The starting design is a nanobody (VHH) modelled against a bacterial lipocalin-like domain-containing protein. All the structures and binding effects described here come from computation, and none has been measured at the bench.

Target sequence: MNQASIQGSWTHSFEEDQGDVQVYRPTHSFAFPPARGRDTLEFGEGGELIKQVPGPDDRPRSLRGNWTALGMNRFRLEGTMDAPGQVIEVVEQTTSVLKIRKI

Starting design: QVQLQESGGGLVQPGGSLRLSCAASGFTESDYAMYWVRQAPEKGLEWVSTILEFTGSTYYKDSVKGRFTVSRDNAKNTLYLQMNSLKPEDAAQYYCAANVYDGGWWETYRGQGTQVTVSS

Predicted structure:
Amino acid sequence: MNQASIQGSWTHSFEEDQGDVQVYRPTHSFAFPPARGRDTLEFGEGGELIKQVPGPDDRPRSLRGNWTALGMNRFRLEGTMDAPGQVIEVVEQTTSVLKIRKI
Amino acid sequence: QVQLQESGGGLVQPGGSLRLSCAASGFTESDYAMYWVRQAPEKGLEWVSTILEFTGSTYYKDSVKGRFTVSRDNAKNTLYLQMNSLKPEDAAQYYCAANVYDGGWWETYRGQGTQVTVSS
Repeated sequence: MNQASIQGSWTHSFEEDQGDVQVYRPTHSFAFPPARGRDTLEFGEGGELIKQVPGPDDRPRSLRGNWTALGMNRFRLEGTMDAPGQVIEVVEQTTSVLKIRKI
Repeated sequence: QVQLQESGGGLVQPGGSLRLSCAASGFTESDYAMYWVRQAPEKGLEWVSTILEFTGSTYYKDSVKGRFTVSRDNAKNTLYLQMNSLKPEDAAQYYCAANVYDGGWWETYRGQGTQVTVSS
């Protein structure tokens, strides 16, 4: 089991969500069903966060911010629009899935 | 508040048909997508079908293409799934679902589901 950082690009596979757990899959290798658009979280080296969301006319809109490890599988996401910092808990992470919960 | 309520499930024989309905309320018009997912016992959720509200385009998982038809009645704010030529492998709890923007985060809403059972 790789205990790697959450770095990478992860796209919301909302069809797999259950309860308060949101499921993300690797943006470039997973076969996503067709959708109007999907939100994407890019966790960069050095703490950069890029959140892509569907925008007007279905064009993606990028929101730039930061992520910080808090320990205990928790991370603070800051600088994304419409909300002050959000803490997430990583419920499961492998090379093929990132499952998170907002706390 | 978004609310989704499925109906129309039941017991049918292989080759039979069912029509599922999903009454939806509480949406803002511009920021959601609606779709059907299903879950067999001890399995994960599986996408079945999507309809895109603006274009009316429909999409299907390969294993149901040609047998299932998704549609929407905007006047009744109701999503439908017509299921024909049902197979034992289609048996599952079927959920109507929506992915909705809530001012910073995309959230998924699902109804309680309706059971489809296919048995001889």

Numbering runs sequentially along each chain, with no antibody scheme. The binder uses its framework as well as its loops: V37, L45 and W47 lie against target E15, Q18, P33 and P34, while Y35 in CDR1 and N99 in CDR3 meet target F14 on a helix. CDR2 covers the target loop from P34 to R36, and CDR3 reaches out to target residues including D39, K51, P54 and K102.

## Design 1: N to F at position 99

Binder N99, in CDR3, rests against target F14. With phenylalanine here, predicted binding is reduced. The complex has no reliable pose, so new contacts cannot be assigned, but the ring may be too bulky for a place that holds a small amide.

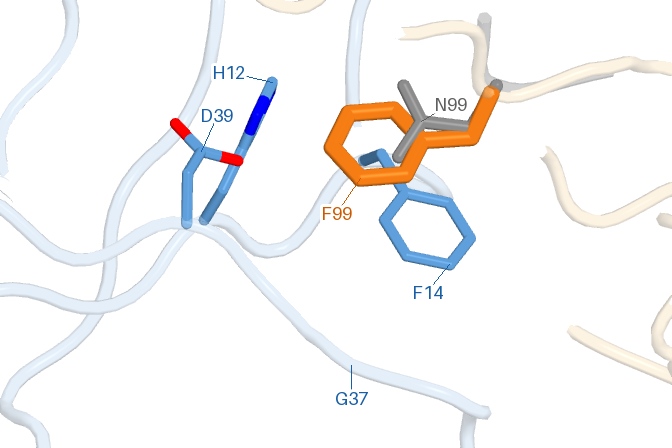
N to F at position 99, with the old side chain gray, the new one orange, and target H12, F14, G37 and D39 blue. Here and below, any dashes link polar atoms that lie close in one sampled model; the text follows the consensus of the predictions, so the two can differ.

## Design 2: T to D at position 108

In CDR3, binder T108 touches target D17 and hydrogen bonds to it. Predicted affinity rises with aspartate, and this design becomes the parent sequence.

D108 lies against target F14 instead, and the binder shifts. Its D31 and Y101 now reach target P56, while its Y35 and G104 lose hydrogen bonds to target F14 and K51, respectively. An aspartate would tend to avoid the like-charged D17, so the benefit may come from the new seating as a whole.

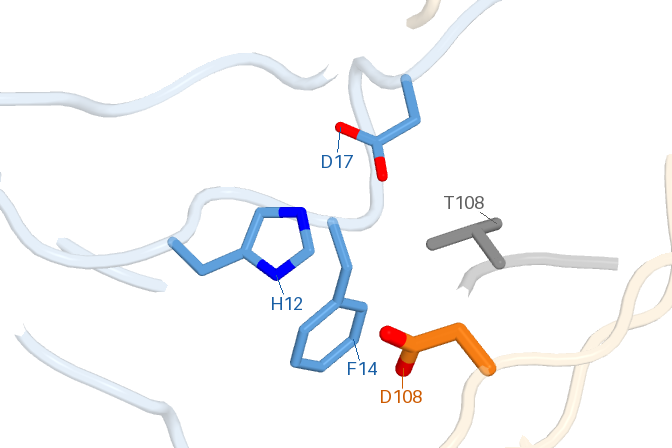
T to D at position 108, with target H12, F14 and D17.

## Design 3: E to F at position 29

Binder E29, in CDR1, has no lasting contact with the target. When it becomes phenylalanine, predicted affinity falls sharply, and the binder cannot be placed with confidence. The contacts do not explain this, though an altered CDR1 shape is one possibility.

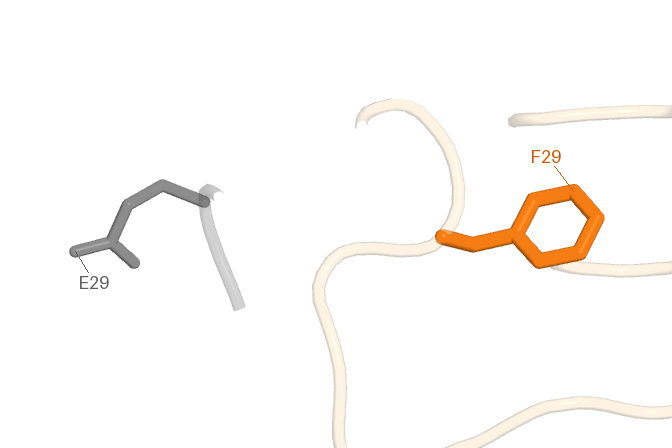
E to F at position 29, laid onto the parent's pose, with no target residue close enough to draw.

## Design 4: Y to F at position 101

This replacement removes the hydroxyl from binder Y101, a CDR3 residue lying on target G55 and P56. Predicted binding is essentially unchanged, and the parent sequence keeps tyrosine. F101 still meets P56, although binder D31 no longer does. The ring seems to supply most of what matters in this background.

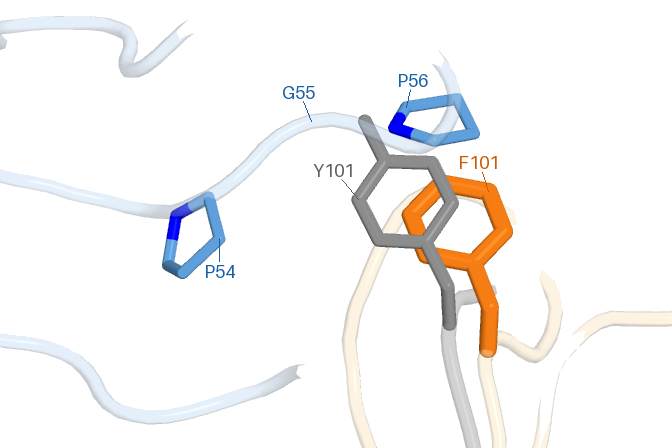
Y to F at position 101, beside target P54, G55 and P56.

## Design 5: N to Y at position 99

In the parent sequence, binder N99 touches target F14 and also hydrogen bonds to the backbone of target G37. Tyrosine greatly reduces predicted binding. No dependable arrangement emerges, plausibly because a large ring crowds the site and cannot reproduce the short amide's bond.

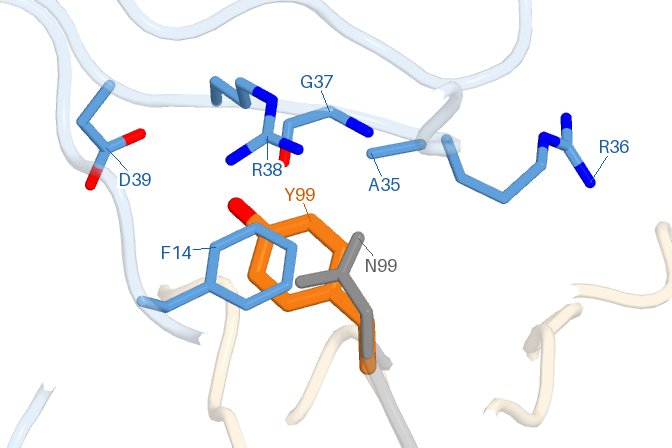
N to Y at position 99, laid onto the parent's pose, with target F14 and A35 through D39.

## Design 6: N to Q at position 99

Glutamine keeps the amide that binder N99 presents to target F14 and G37, on a side chain one carbon longer. Predicted affinity falls steeply, and the binder's placement is uncertain. This suggests that length matters here as well as polarity.

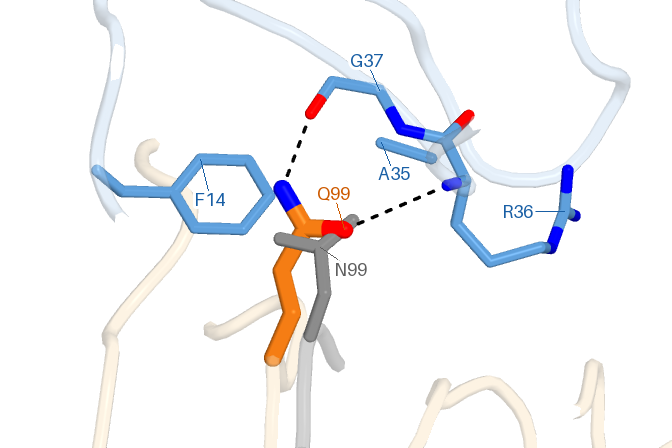
N to Q at position 99, with target F14, A35, R36 and G37.

## Design 7: W to Y at position 106

Binder W106, in CDR3, lies against target R36, G37 and P54 and hydrogen bonds to the P54 backbone. With tyrosine, predicted binding is much reduced, and there is no trustworthy pose. The smaller ring probably cannot span both stretches of the target while placing its hydrogen bond donor as the indole does.

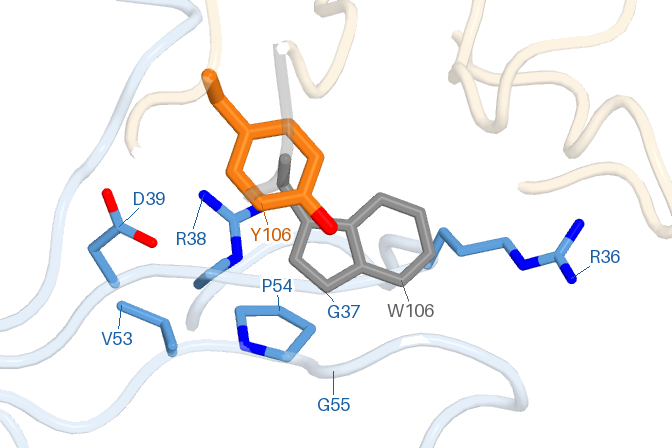
W to Y at position 106, with target R36 through D39 and V53 through G55.

## Design 8: D to R at position 102

This replacement reverses the charge of binder D102, a CDR3 residue with no persistent target contact. Predicted binding is improved, so R102 joins D108 in the parent sequence.

The arginine finds no steady partner either, and binder L52 loses its contact with target R36, so the contacts do not account for the gain. Longer-range electrostatics or a change in loop shape could contribute.

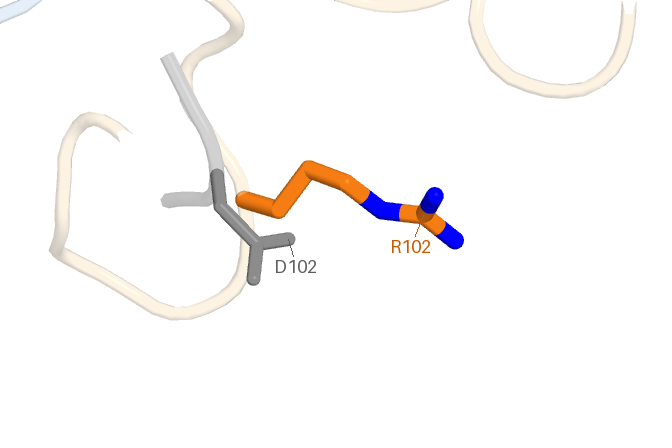
D to R at position 102, with no target residue near enough to show.

## Design 9: W to T at position 106

Small, polar threonine replaces the binder tryptophan that bridges target R36, G37 and P54. Predicted affinity falls a long way.

The binder shifts, and T106 hydrogen bonds to target H12 and D39 and, through its backbone, to Q22. It still touches P54 but lacks the bond to that backbone, and binder N99 loses its bond to target G37. The new polar contacts apparently cannot make up for the seating that the indole supports.

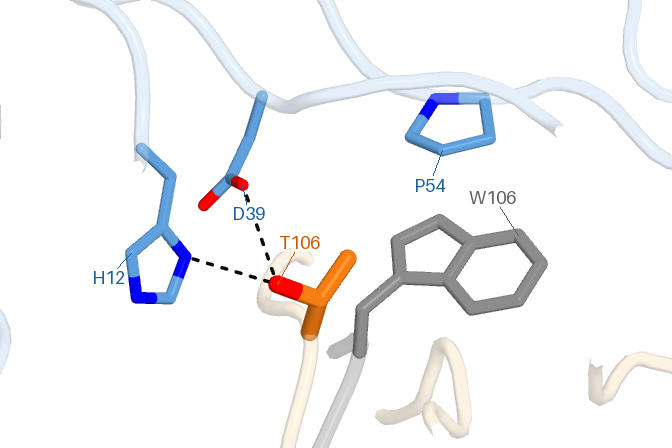
W to T at position 106, with the old binder laid onto the new pose near target H12, D39 and P54.

## Design 10: N to Q at position 99

Glutamine is now tried with R102 present, where binder N99 still meets target F14 and the G37 backbone. The result is a large reduction in predicted binding.

Q99 keeps those contacts and adds a hydrogen bond to the target R36 backbone. However, binder D31 loses its packing against R36, and binder W106 its packing against target P54. Accommodating the longer side chain may disturb its neighbours.

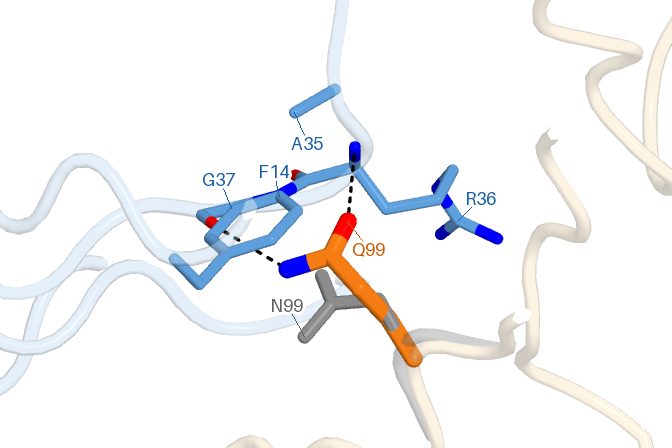
N to Q at position 99, shown against target F14, A35, R36 and G37.

## Design 11: Y to R at position 35

Binder Y35, in CDR1, sits against target F14 and E15. With arginine, predicted affinity falls heavily.

R35 touches both residues and forms a salt bridge with E15, but binder R110 loses a hydrogen bond to the target F14 backbone and binder D31 leaves target P56. A flexible charged chain seems a poor substitute for the flat ring, even with an opposite charge to pair with.

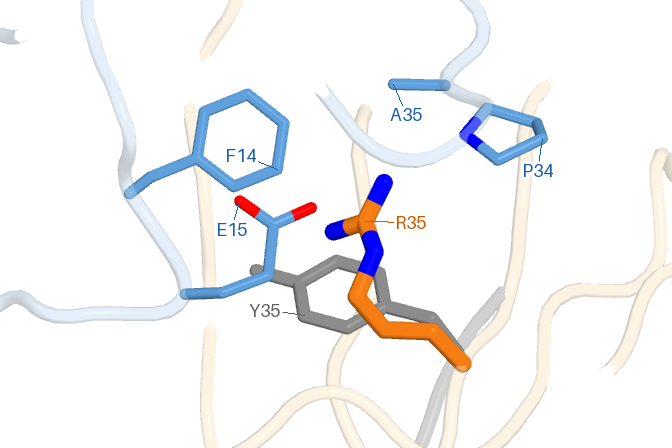
Y to R at position 35, with target F14, E15, P34 and A35.

## Design 12: W to Y at position 106

In the parent sequence carrying R102, tyrosine takes the place of binder W106 against target R36, G37 and P54. Predicted binding is again greatly reduced, with no well-defined complex. The same result in both backgrounds suggests that being aromatic is not enough here.

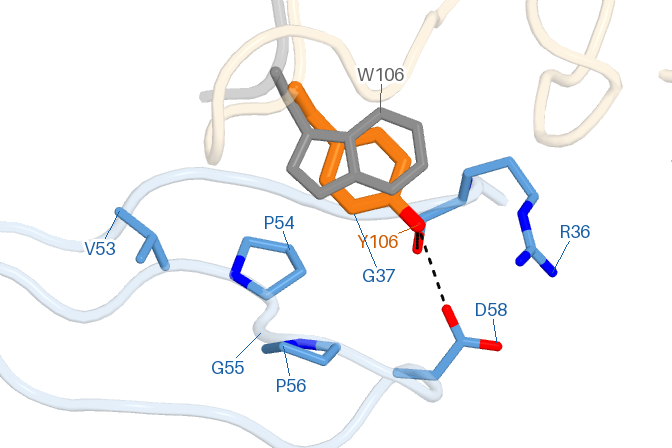
W to Y at position 106, near target R36, G37, V53 through P56, and D58.

## Design 13: W to P at position 106

Proline removes the indole with which binder W106 covers target R36 and G37 and bonds to the P54 backbone. There is a steep fall in predicted affinity, and the pose is unresolved. Proline has no hydrogen bond donor and restricts the backbone, so it may distort CDR3 as well as leave a gap.

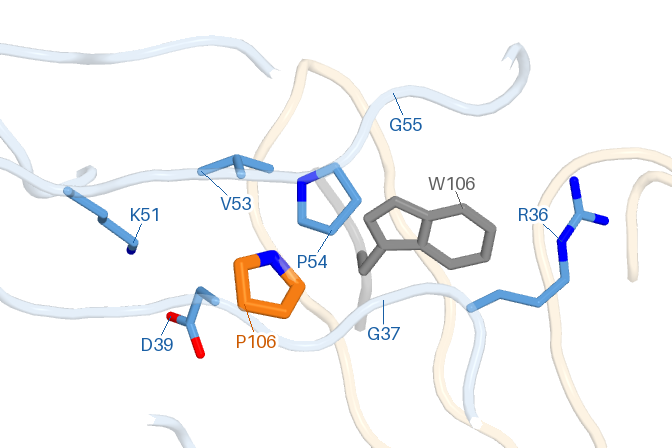
W to P at position 106, laid onto the parent's pose, with target residues including R36, G37 and P54.

## Design 14: Y to F at position 35

Binder Y35, resting on target F14 and E15, loses only its hydroxyl in this design. Predicted binding is strongly reduced, and no convincing pose remains. The hydroxyl appears to matter, although the parent's packing contacts do not show why.

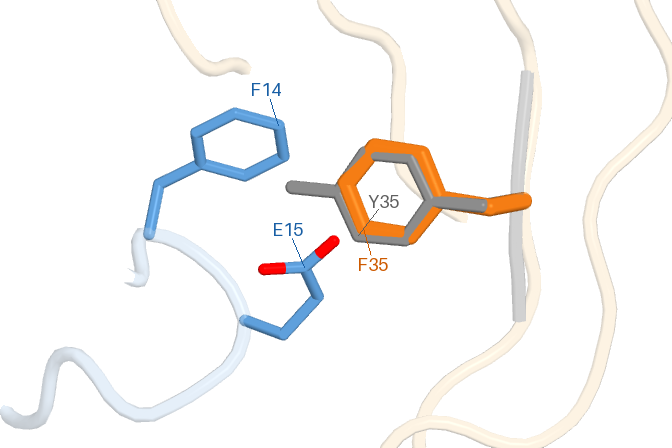
Y to F at position 35, laid onto the parent's pose beside target F14 and E15.

## Design 15: Y to F at position 101

With R102 next to it, binder Y101 touches target P56. This time phenylalanine reduces predicted binding. F101 keeps that contact and adds target G55, so lost packing is no explanation. Since the same replacement is neutral beside D102, the hydroxyl's value may depend on the surrounding loop.

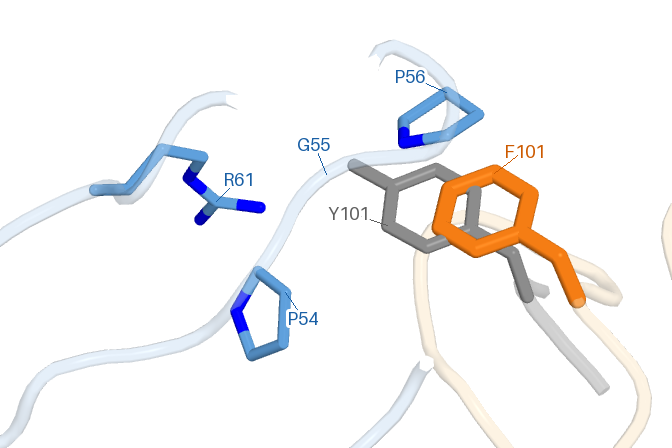
Y to F at position 101, with target P54, G55, P56 and R61.

## Design 16: D to Y at position 108

Binder D108 lies against target F14. Predicted affinity rises with tyrosine, and the parent sequence now carries Y108 with R102.

Y108 also meets F14, and an aromatic ring is probably a better neighbour for it than a carboxylate. Binder Y35 trades its contact with target E15 for one with A35 and a hydrogen bond to the R36 backbone, while binder T50 gains a bond to the target P34 backbone. These may help too, despite binder D31 losing its packing against target R36 and P56.

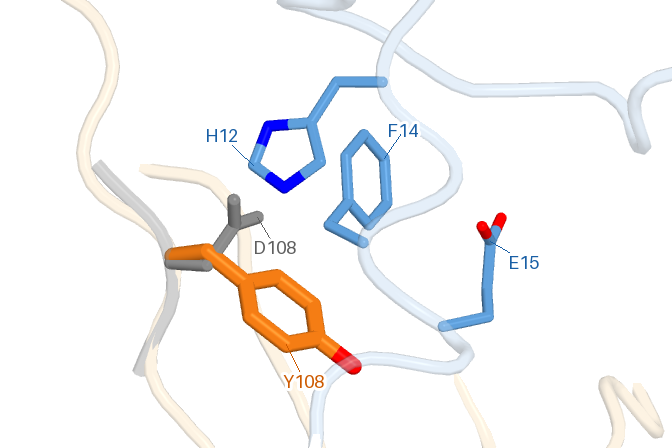
D to Y at position 108, with target H12, F14 and E15.

## Design 17: Y to K at position 35

Binder Y35 now touches target F14 and A35 and bonds to the R36 backbone. Lysine leaves predicted binding greatly reduced.

K35 keeps the F14 contact, forms a salt bridge with target E15 and bonds to the P34 backbone, but it also sits near the positive charge of target R38. The binder shifts, and its Y101 leaves target G55 and P56. Repulsion may contribute, though the arginine and phenylalanine results point more broadly to a need for both ring and hydroxyl.

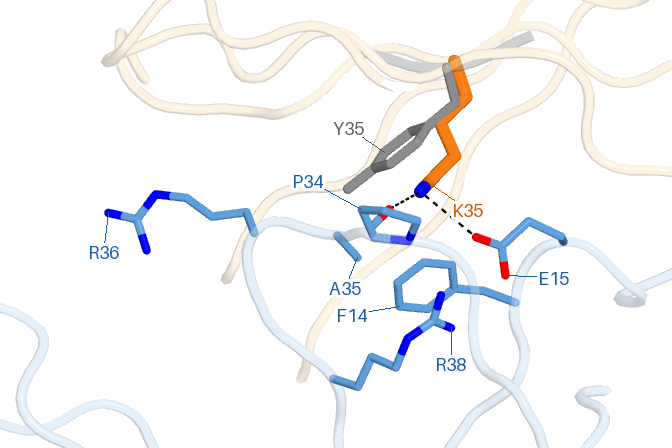
Y to K at position 35, with target F14, E15, P34 through R36, and R38.

## Design 18: W to Q at position 106

Binder W106 covers target R36 and G37 and bonds to the P54 backbone. On replacement with glutamine, predicted affinity falls sharply.

Q106 hydrogen bonds to target H12 and the G37 and D39 backbones. The binder moves, and its framework residues V37 and L45 lose contact with target E15 and E16, respectively. As with threonine, the polar side chain finds other partners, apparently at the expense of the overall fit.

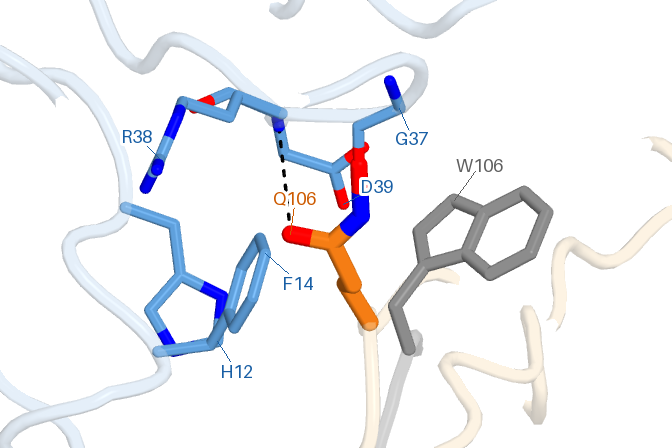
W to Q at position 106, with the old binder laid onto the new pose near target H12, F14 and G37 through D39.

## The resulting sequence and its interface

Design 16 ranks highest, with predicted binding greatly improved over the start. It differs by D to R at position 102 and T to Y at position 108.

Final design: QVQLQESGGGLVQPGGSLRLSCAASGFTESDYAMYWVRQAPEKGLEWVSTILEFTGSTYYKDSVKGRFTVSRDNAKNTLYLQMNSLKPEDAAQYYCAANVYRGGWWEYYRGQGTQVTVSS

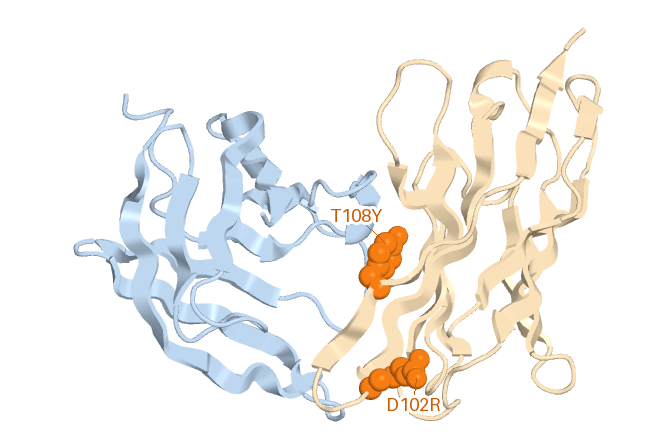
The whole final complex, with the target pale blue, the binder pale orange, and side chains that differ from the start as orange spheres.

The predictions favor a binder that surrounds target F14 and hydrogen bonds to the backbone nearby. That means tyrosine at binder position 35, a compact asparagine at 99, and tyrosine ahead of aspartate or threonine at 108. Tryptophan at 106 links target R36 and G37 to the P54 backbone, and tyrosine is the safer choice at 101, over target G55 and P56. Arginine is preferred to aspartate at 102, and glutamate to phenylalanine at 29, for reasons the contacts do not reveal.

Other modelled contacts support this core, though they are not tested by replacement. Binder V37, L45, W47 and Y59 cover target E15, E16, Q18, P33 and P34, and binder D31 forms a salt bridge with target R36.

The predictions argue against larger side chains at binder position 99, smaller ones at 106, and a positive charge or missing hydroxyl at 35. They also disfavor adding a hydrogen bond or salt bridge at the cost of the packing these residues provide.